# Changes to a minibinder for a Marinobacterium acetyltransferase

The target is a GNAT family acetyltransferase from Marinobacterium.

Target sequence: MAQGKGDIRVRPAHFADADRIADIFFDSVHGIDPDIYSRAEQLAWAPAPVDYDYWRRAIPLHETFVACIDRRVVGFIGLEPEGYIDWLYTQNYHQGQGVASALYGHLENLARERGLALLSVSASDVARPFFERRGFRVLSANQVERQGVSLRNWQMQKPLTA

Starting binder sequence: MRFKGLSEDEEIGLLINILKFDAHYHEWLYEDYKENPGDPESPEEYAKNSKEIAKAYRELAEKLEKLLEKRR

Backbone model:
């Protein structure tokens, strides 16, 4: 098969994507360099075993898009009606191939078409540089306690008006 | 918030959300096929039926919504 860098296709999620999305979330978090997020922090963020029931219930409640390479889901992004980005995760084996950029670009185009004034996100330390490069600014730090572990995130916003 | 042990009404509500979610996906698939014939992500066989599948899902969701209303 003469496949170069895979063509990245973005589409709405459907319910059958939920278990694959759950696997991507779990694998992405647990694939982070432990010098950035320790194993205890990774388990607090994405507990073992994979919580398929949570994702099956959560996915239909959010406007979710998936990125596909060769018809296989390799990343996902979620958007709330007011412009809050619920999730952005990519499969570890496809990191650095533009999957996150394709998902975000699709979402930003949609937000502009809908006339939203801004996008917002609560970004991890890993995700923060991705959003800064795309024009998001940090508003504040936030601490979340899970299973006795403190996890920091960054409240970030990007104006969409010219 | 509970992630297990849903009541019957909560289970019906979840099913309604799933049907609307997948109806949206099938509506997209049909429109994508119309705008991009031959797109490998929108195979003709699947897209051909997607409009009817979406309609069926939305009709079932409406019936379930009425069922919830009657249970009050």
């Amino acid at each position: 098969m003469a496949q170069g860098k895979g063509d990245i296709r973005v589409r709405p999620a459907h319910f059958a994507d939920a278990d694959r999305i759950a696997d991507i979330f779990f694998d992405s978090v647990h694939g982070i360099d432990p010098d950035i997020y320790s194993r205890a922090e990774q388990l607090a963020w994405a507990p073992a075993p994979v919580d398929y029931d949570y994702w099956r219930r959560a996915i239909p409640l959010h406007e979710t898009f998936v990125a596909c390479i060769d018809r296989r889901v390799v990343g996902f992004i979620g958007l709330e009606p007011e412009g809050y980005i619920d999730w952005l995760y990519t499969q570890n084996y496809h990191q650095g191939q533009g999957v996150a950029s394709a998902l975000y670009g699709h979402l930003e185009n949609l937000a502009r078409e809908r006339g939203l004034a801004l996008l917002s996100v609560s970004a991890s330390d890993v995700a923060r540089p991705f959003f800064e490069r795309r024009g998001f600014r940090v508003l504040s730090a936030n601490q979340v306690e899970r299973q006795g572990v403190s996890l920091r995130n960054w409240q970030m916003q990007k104006p969409l008006t010219a | 918030m509970r992630f297990k042990g849903l009541s019957e009404d909560e289970e019906i509500g979840l099913l309604i959300n799933i049907l609307k979610f997948d109806a949206h996906y099938h509506e997209w698939l049909y429109e994508d096929y119309k705008e991009n014939p031959g797109d490998p992500e929108s195979p003709e066989e699947y897209a051909k039926n997607s409009k009817e599948i979406a309609k069926a899902y939305r009709e079932l969701a409406e019936k379930l919504e009425k069922l919830l209303e009657k249970r009050r």

Every structure and outcome here is a computed prediction, and nothing comes from a binding measurement.

## The binder's first helix and nearby loops

What does p.Lys4Glu + p.Phe21His do to the starting design, the initial parent? Binder Lys4, in a loop, only grazes target Asp53 and Arg57. Binder Phe21, on the first helix, rests against target Ala13, His14, Phe15, Ile59 and Pro60.

Prediction: The variant ranks far lower and cannot be placed reliably on the target. Polar histidine may suit this largely hydrophobic patch poorly, though the charge reversal at position 4 could contribute.

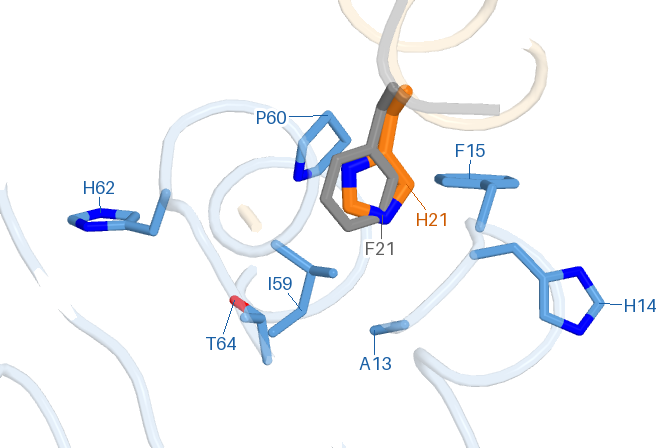
The p.Phe21His change overlaid on the parent's pose near target His14, Phe15, Ile59 and Pro60, with the old side chain gray, the new one orange and target residues blue. Here and below, any dashes link polar atoms that lie close in one sampled model; a bond that most other predictions lack is treated as absent in the text.

How does p.Gly5Tyr + p.Asp39Gln fare? Both are binder loop positions: Gly5 brushes target Arg57, and Asp39 forms a salt bridge with target Arg9.

Prediction: A large loss follows, with no dependable binding geometry. Tyrosine may crowd the loop or forbid a bend that glycine allows. Glutamine gives up the charge pairing, but whether that matters is unresolved.

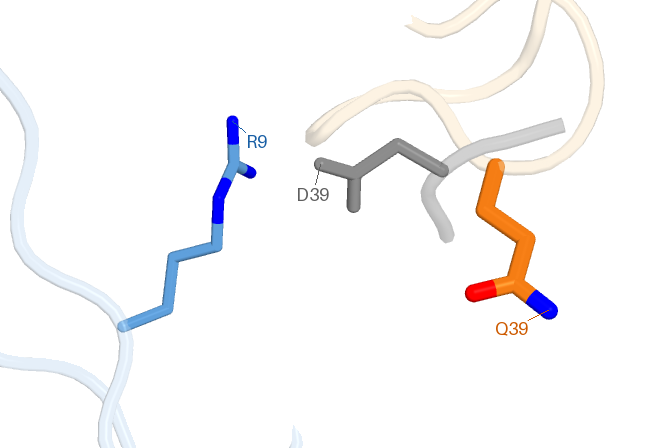
The p.Asp39Gln change overlaid on the parent's pose beside target Arg9.

What comes of p.Phe21Ile + p.Asp22Leu? Binder Phe21 covers the patch around target Phe15 and Ile59, while neighbouring binder Asp22 leans on Phe15 and hydrogen-bonds to its backbone.

Prediction: The modelled interaction gets much weaker, and its arrangement is uncertain. Leucine's side chain cannot make that hydrogen bond, and isoleucine, branched close to the backbone, may fit the patch badly.

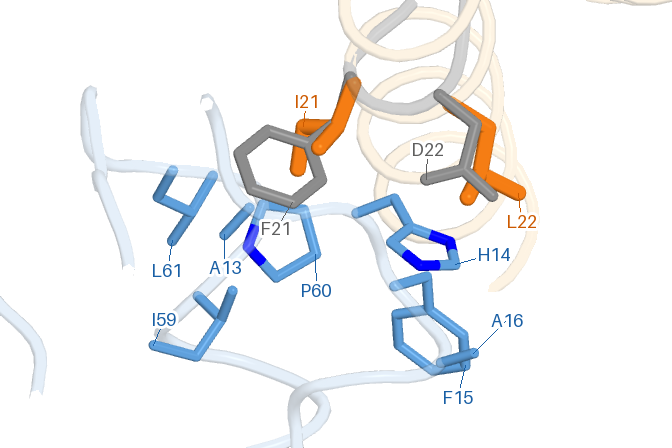
The p.Phe21Ile and p.Asp22Leu changes overlaid on the parent's pose near target His14, Phe15, Ile59 and Pro60.

Where does p.Leu14Val + p.Phe21Gly rank? On the binder's first helix, Leu14 lies against target Arg57, and Phe21 reaches from target Ala13 across to Pro60.

Prediction: It ranks far below the parent, with no convincing placement. Both changes remove nonpolar surface, and glycine also tends to loosen helices, so packing and fold may suffer together.

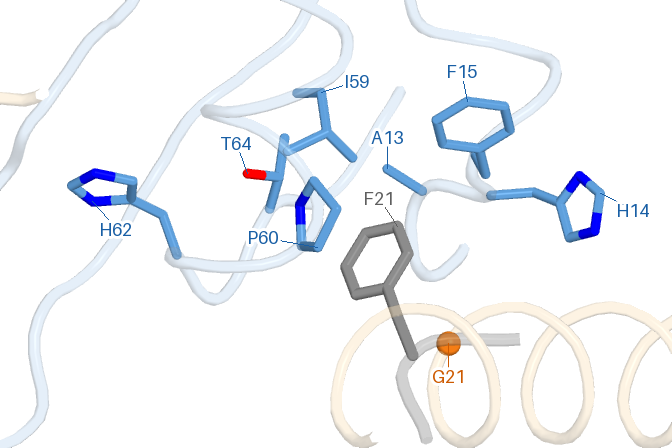
The p.Phe21Gly change with target Ala13, His14, Phe15, Ile59 and Pro60.

## Around target Pro12, Arg57 and Pro60

What is the effect of p.His24Asn + p.Tyr46Phe? Binder His24, on the first helix, touches target Pro12. Binder Tyr46, on the second, has no lasting contact with the target.

Prediction: The pair is predicted to improve binding, and this variant becomes the parent. Neither new residue touches the target consistently, so the contacts leave the gain unexplained. Packing within the binder may benefit, but neither change can be credited separately.

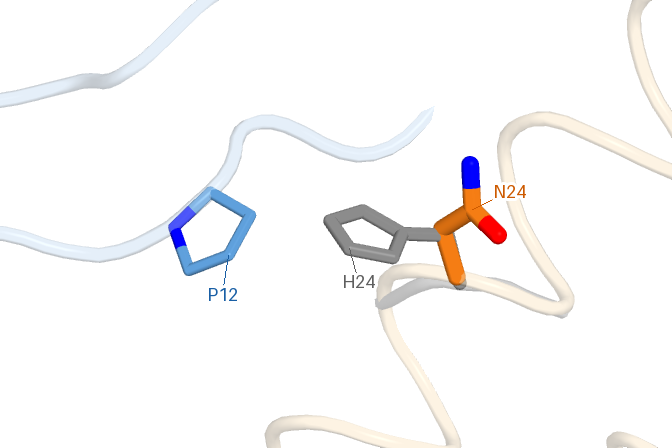
The p.His24Asn change beside target Pro12.

How does the new parent respond to p.Leu14Ile + p.Phe21Trp? Binder Leu14 meets target Arg57, and binder Phe21 now touches target Thr64 as well as Ala13, His14, Phe15, Ile59 and Pro60.

Prediction: Binding is predicted to diminish sharply, and no trustworthy complex emerges. Tryptophan's double ring may be too bulky for the site, although isoleucine's different branching could also disturb the helix.

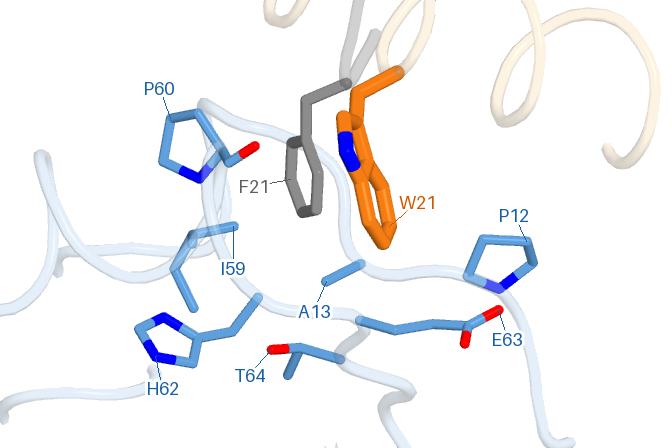
The p.Phe21Trp change with target Pro12, Ala13, Ile59, Pro60 and Thr64.

What happens with p.Phe3Glu + p.Trp28Val? Binder Phe3, in the opening loop, lies on target Arg56 and Arg57. Binder Trp28, late in the first helix, covers target Arg11 and Pro12.

Prediction: The result is a large loss. Binder Glu3 makes a backbone hydrogen bond to target Arg57, while binder Lys4 loses one, and Val28 reaches only target Pro12. Aromatic rings can lie flat along arginine side chains, and the smaller replacements probably cannot supply that surface.

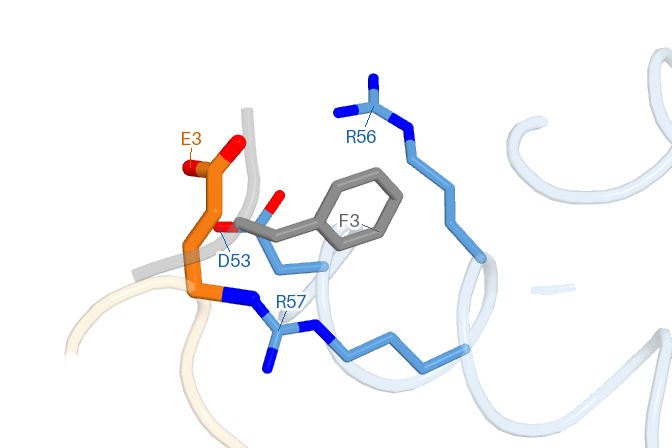
The p.Phe3Glu change with target Asp53, Arg56 and Arg57.

What about p.Asn17Phe + p.Tyr25His? From the binder's first helix, Asn17 contacts target Leu61 and Tyr25 contacts target His14.

Prediction: This variant ranks much lower, and its position on the target is unclear. Histidine may cover target His14 less well than tyrosine does, or phenylalanine may crowd target Leu61.

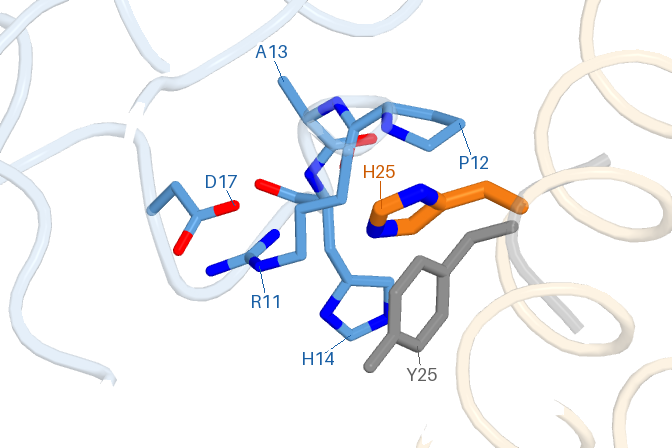
The p.Tyr25His change with target Arg11, Pro12, His14 and Asp17.

How does p.Phe3Tyr + p.Ile18Ala compare? Binder Phe3 sits against target Arg56 and Arg57, and binder Ile18, on the first helix, against target Phe15 and Pro60.

Prediction: The changes are predicted to impair binding severely, leaving no reliable pose. Tyrosine adds only a hydroxyl, whereas alanine removes most of a hydrophobic side chain. Position 18 is therefore the likelier cause, though it is not isolated.

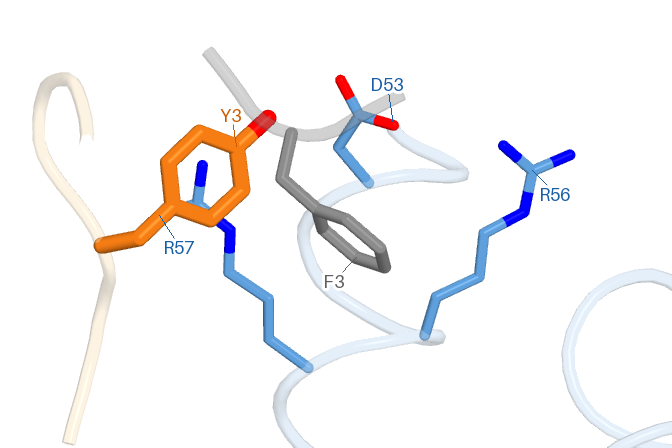
The p.Phe3Tyr change overlaid on the parent's pose near target Asp53, Arg56 and Arg57.

What follows from p.Phe21Met + p.Asp39Asn? Binder Phe21 occupies the patch bounded by target Ala13, His14, Phe15, Ile59, Pro60 and Thr64, and binder Asp39 pairs its charge with target Arg9.

Prediction: The modelled interaction gets stronger, and both changes pass into the new parent. Binder Met21 keeps target His14, Phe15, Ile59 and Pro60, while Asn39 only skims target Arg9. Binder Leu14 gains target Pro60, and binder Asn17 loses target Leu61. Flexible, nonpolar methionine may let the helix settle differently, though either change could supply the gain. The Arg9 salt bridge appears dispensable, which casts some suspicion back on Tyr5 in the earlier Gln39 variant.

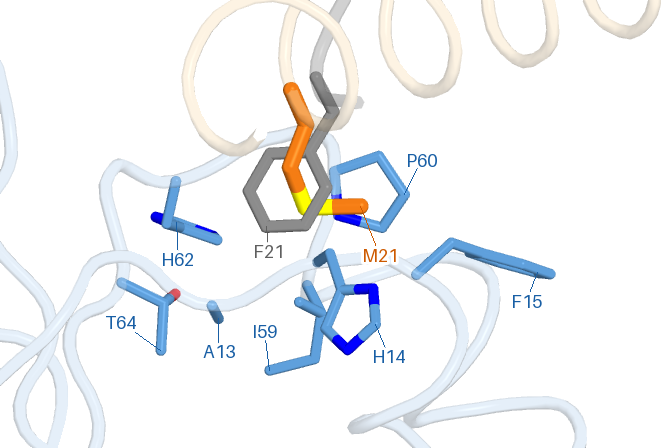
The p.Phe21Met change with target His14, Phe15, Ile59 and Pro60.

## Near target Phe15 and Arg71

Where does p.Asn17Gln + p.Ile18Met stand? In the parent, binder Asn17 touches target Pro60, and binder Ile18 touches both Phe15 and Pro60.

Prediction: It ranks lower. Binder Gln17 extends to target Leu61 as well, and Met18 keeps isoleucine's partners, so the contacts alone do not account for the drop. Longer, more mobile side chains may cost more to hold in place.

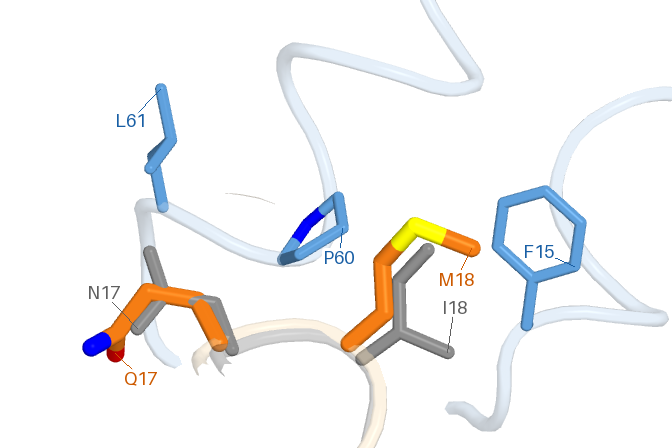
The p.Ile18Met and p.Asn17Gln changes with target Phe15, Pro60 and Leu61.

What does p.Met21Lys + p.Asp22Asn bring? Binder Met21 nestles among target His14, Phe15, Ile59 and Pro60, and binder Asp22 hydrogen-bonds to the backbone of target Phe15.

Prediction: It brings a steep loss, without a credible bound structure. Lysine resembles methionine in shape but would carry a charge into a mostly nonpolar site. Neutral asparagine may also accept the hydrogen bond less well than aspartate.

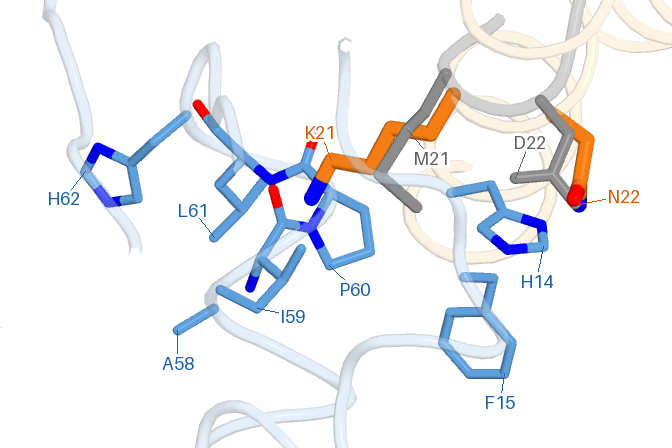
The p.Met21Lys and p.Asp22Asn changes overlaid on the parent's pose near target His14, Phe15, Ile59 and Pro60.

How does p.Leu14Phe + p.Glu41Ala turn out? Binder Leu14 meets target Arg57 and Pro60. Binder Glu41, in the loop between the helices, lies against target Arg9, Arg11, Cys68 and Arg71, forming a salt bridge with Arg11.

Prediction: The pair is predicted to diminish binding. Binder Phe14 adds target Phe15 and Arg56, but Ala41 retains only Arg71. Binder Leu6 and Pro40 lose their contacts, while Met21 gains target Ala13 and Asp32 bridges to target Arg9. Removing an acid from this arginine cluster plausibly outweighs the additions, unless the bulkier Phe14 is itself a burden.

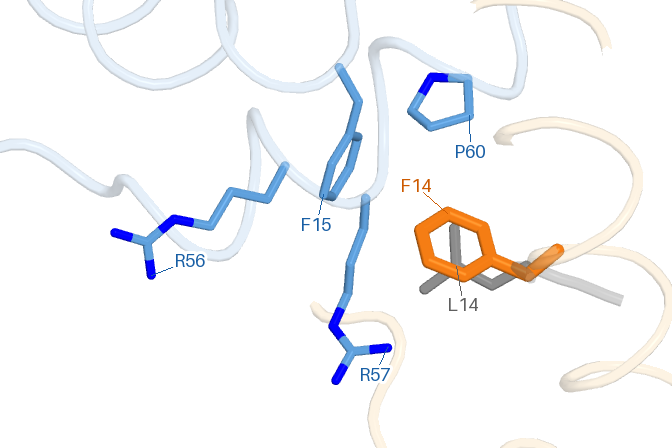
The p.Leu14Phe change with target Phe15, Arg56, Arg57 and Pro60.

## Along target Arg11, His14 and Pro60

What results from p.Trp28Phe + p.Pro40Asp? Binder Trp28 covers target Arg11 and Pro12, and binder Pro40, in the connecting loop, rests on target Arg71.

Prediction: The modelled interaction gets weaker. Binder Phe28 keeps both partners, but Asp40 makes no stable contact, and binder Glu41 loses target Arg9, Cys68 and its Arg11 salt bridge. New contacts from binder Met21 to target Ala13 and binder Asp32 to target Arg9 do not compensate. Proline's rigidity may hold Glu41 in position, though the smaller ring at 28 could also matter.

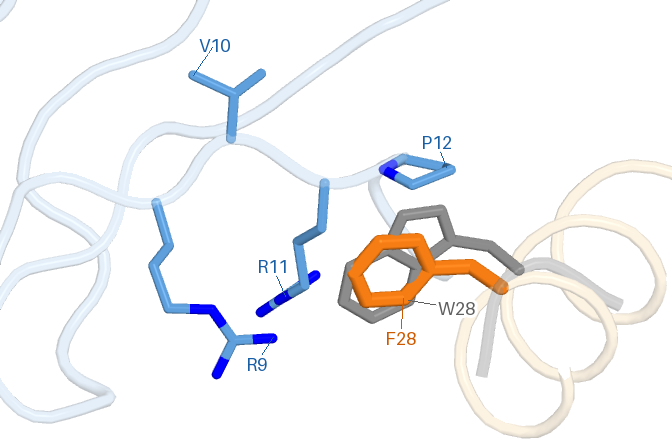
The p.Trp28Phe change with target Arg9, Val10, Arg11 and Pro12.

How does p.Ile18Val + p.Tyr25Gln rank? Binder Ile18 packs against target Phe15 and Pro60, and binder Tyr25 against target Arg11 and His14.

Prediction: It ranks far lower, and its docking is uncertain. Valine is a carbon shorter than isoleucine and glutamine has no ring, so packing probably thins at both sites.

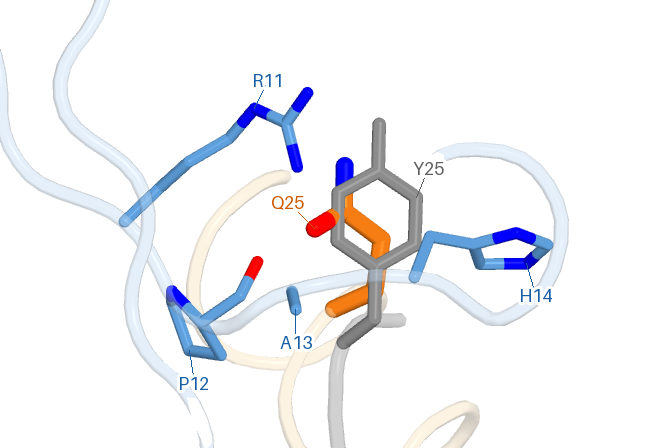
The p.Tyr25Gln change with target Arg11, Pro12, Ala13 and His14.

What is the outcome of p.Met21Pro + p.Tyr25Leu? Binder Met21 fills the site between target His14, Phe15, Ile59 and Pro60. A helical turn away, binder Tyr25 spans target Arg11 and His14.

Prediction: The variant is predicted to impair binding greatly, with no well-defined complex. Proline interrupts a helix's backbone hydrogen bonds and could distort the binding face, so the result says little about leucine by itself.

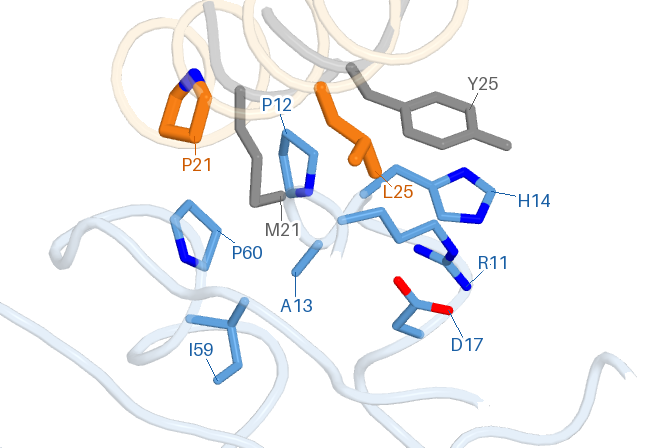
The p.Tyr25Leu and p.Met21Pro changes overlaid on the parent's pose near target Arg11, His14, Ile59 and Pro60.

What does p.Asn17Gln + p.His26Phe do? Binder Asn17 touches target Pro60, while binder His26, on the same helix, has no regular partner on the target.

Prediction: The ranking is essentially unchanged, and the parent is kept. Binder Gln17 again reaches target Pro60 and Leu61, and Phe26 stays out of the interface. Unless these changes offset each other, glutamine is tolerated, pointing to Met18 as the source of the earlier loss with Gln17.

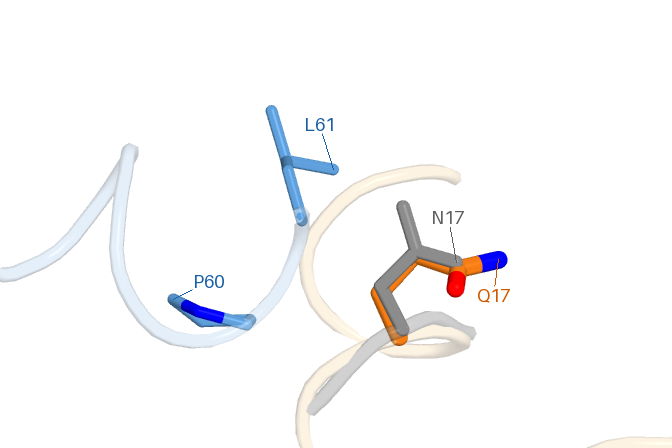
The p.Asn17Gln change with target Pro60 and Leu61.

How does p.Tyr25Asp + p.Trp28Phe fare? Binder Tyr25 lies across target Arg11 and His14, and binder Trp28 across target Arg11 and Pro12.

Prediction: The loss is large, and the binder has no assured placement. The earlier Phe28 variant keeps a pose and loses less, which implicates Asp25. A short acid probably cannot replace tyrosine's broad surface, even near an arginine.

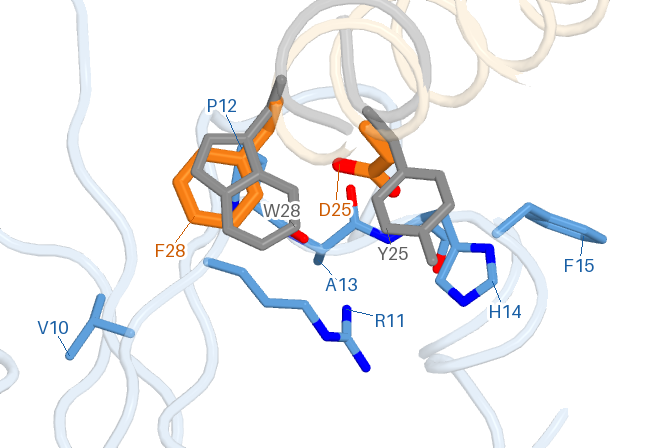
The p.Tyr25Asp and p.Trp28Phe changes overlaid on the parent's pose near target Arg11, Pro12 and His14.

## What the target asks of a binder

The best design carries p.Phe21Met + p.His24Asn + p.Asp39Asn + p.Tyr46Phe. It ranks far higher than the start, with a confidently predicted interface.

Final binder sequence: MRFKGLSEDEEIGLLINILKMDANYHEWLYEDYKENPGNPESPEEFAKNSKEIAKAYRELAEKLEKLLEKRR

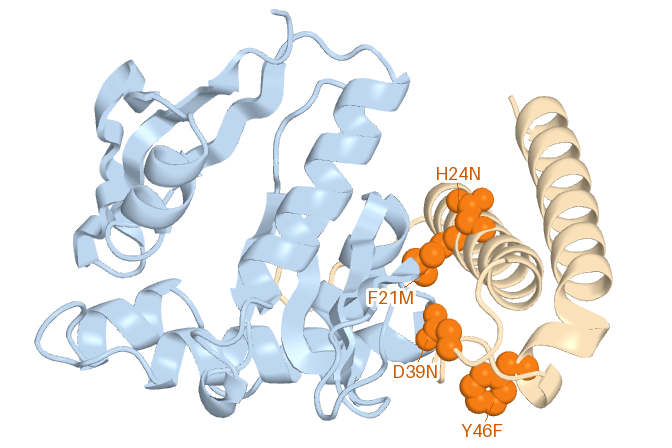
The whole final complex, with the target pale blue, the binder pale orange and side chains that differ from the start as orange spheres.

The predictions favor a helix presenting nonpolar side chains to target Phe15, Ile59 and Pro60: leucine at binder position 14, isoleucine at 18 and methionine at 21, where phenylalanine is also workable. Beside them, binder Asp22 supplies a hydrogen bond to the target's Phe15 backbone. Broad aromatic rings are preferred at binder Tyr25 and Trp28, over target Arg11, Pro12 and His14, and possibly at binder Phe3, near target Arg57. In the connecting loop, rigid Pro40 and acidic Glu41 suit target Arg71 and Arg11, while an acid at binder position 39 seems unnecessary.

Since the changes come in pairs, each preference is an inference. The predictions argue against polar, charged, oversized, beta-branched or helix-breaking residues at binder position 21, against shrinking 18, and against removing the rings at 25 and 28. Extra contacts at binder positions 14 and 17 bring no predicted gain in these variants, so preserving the fit of the central side chains looks more useful than touching more of the target.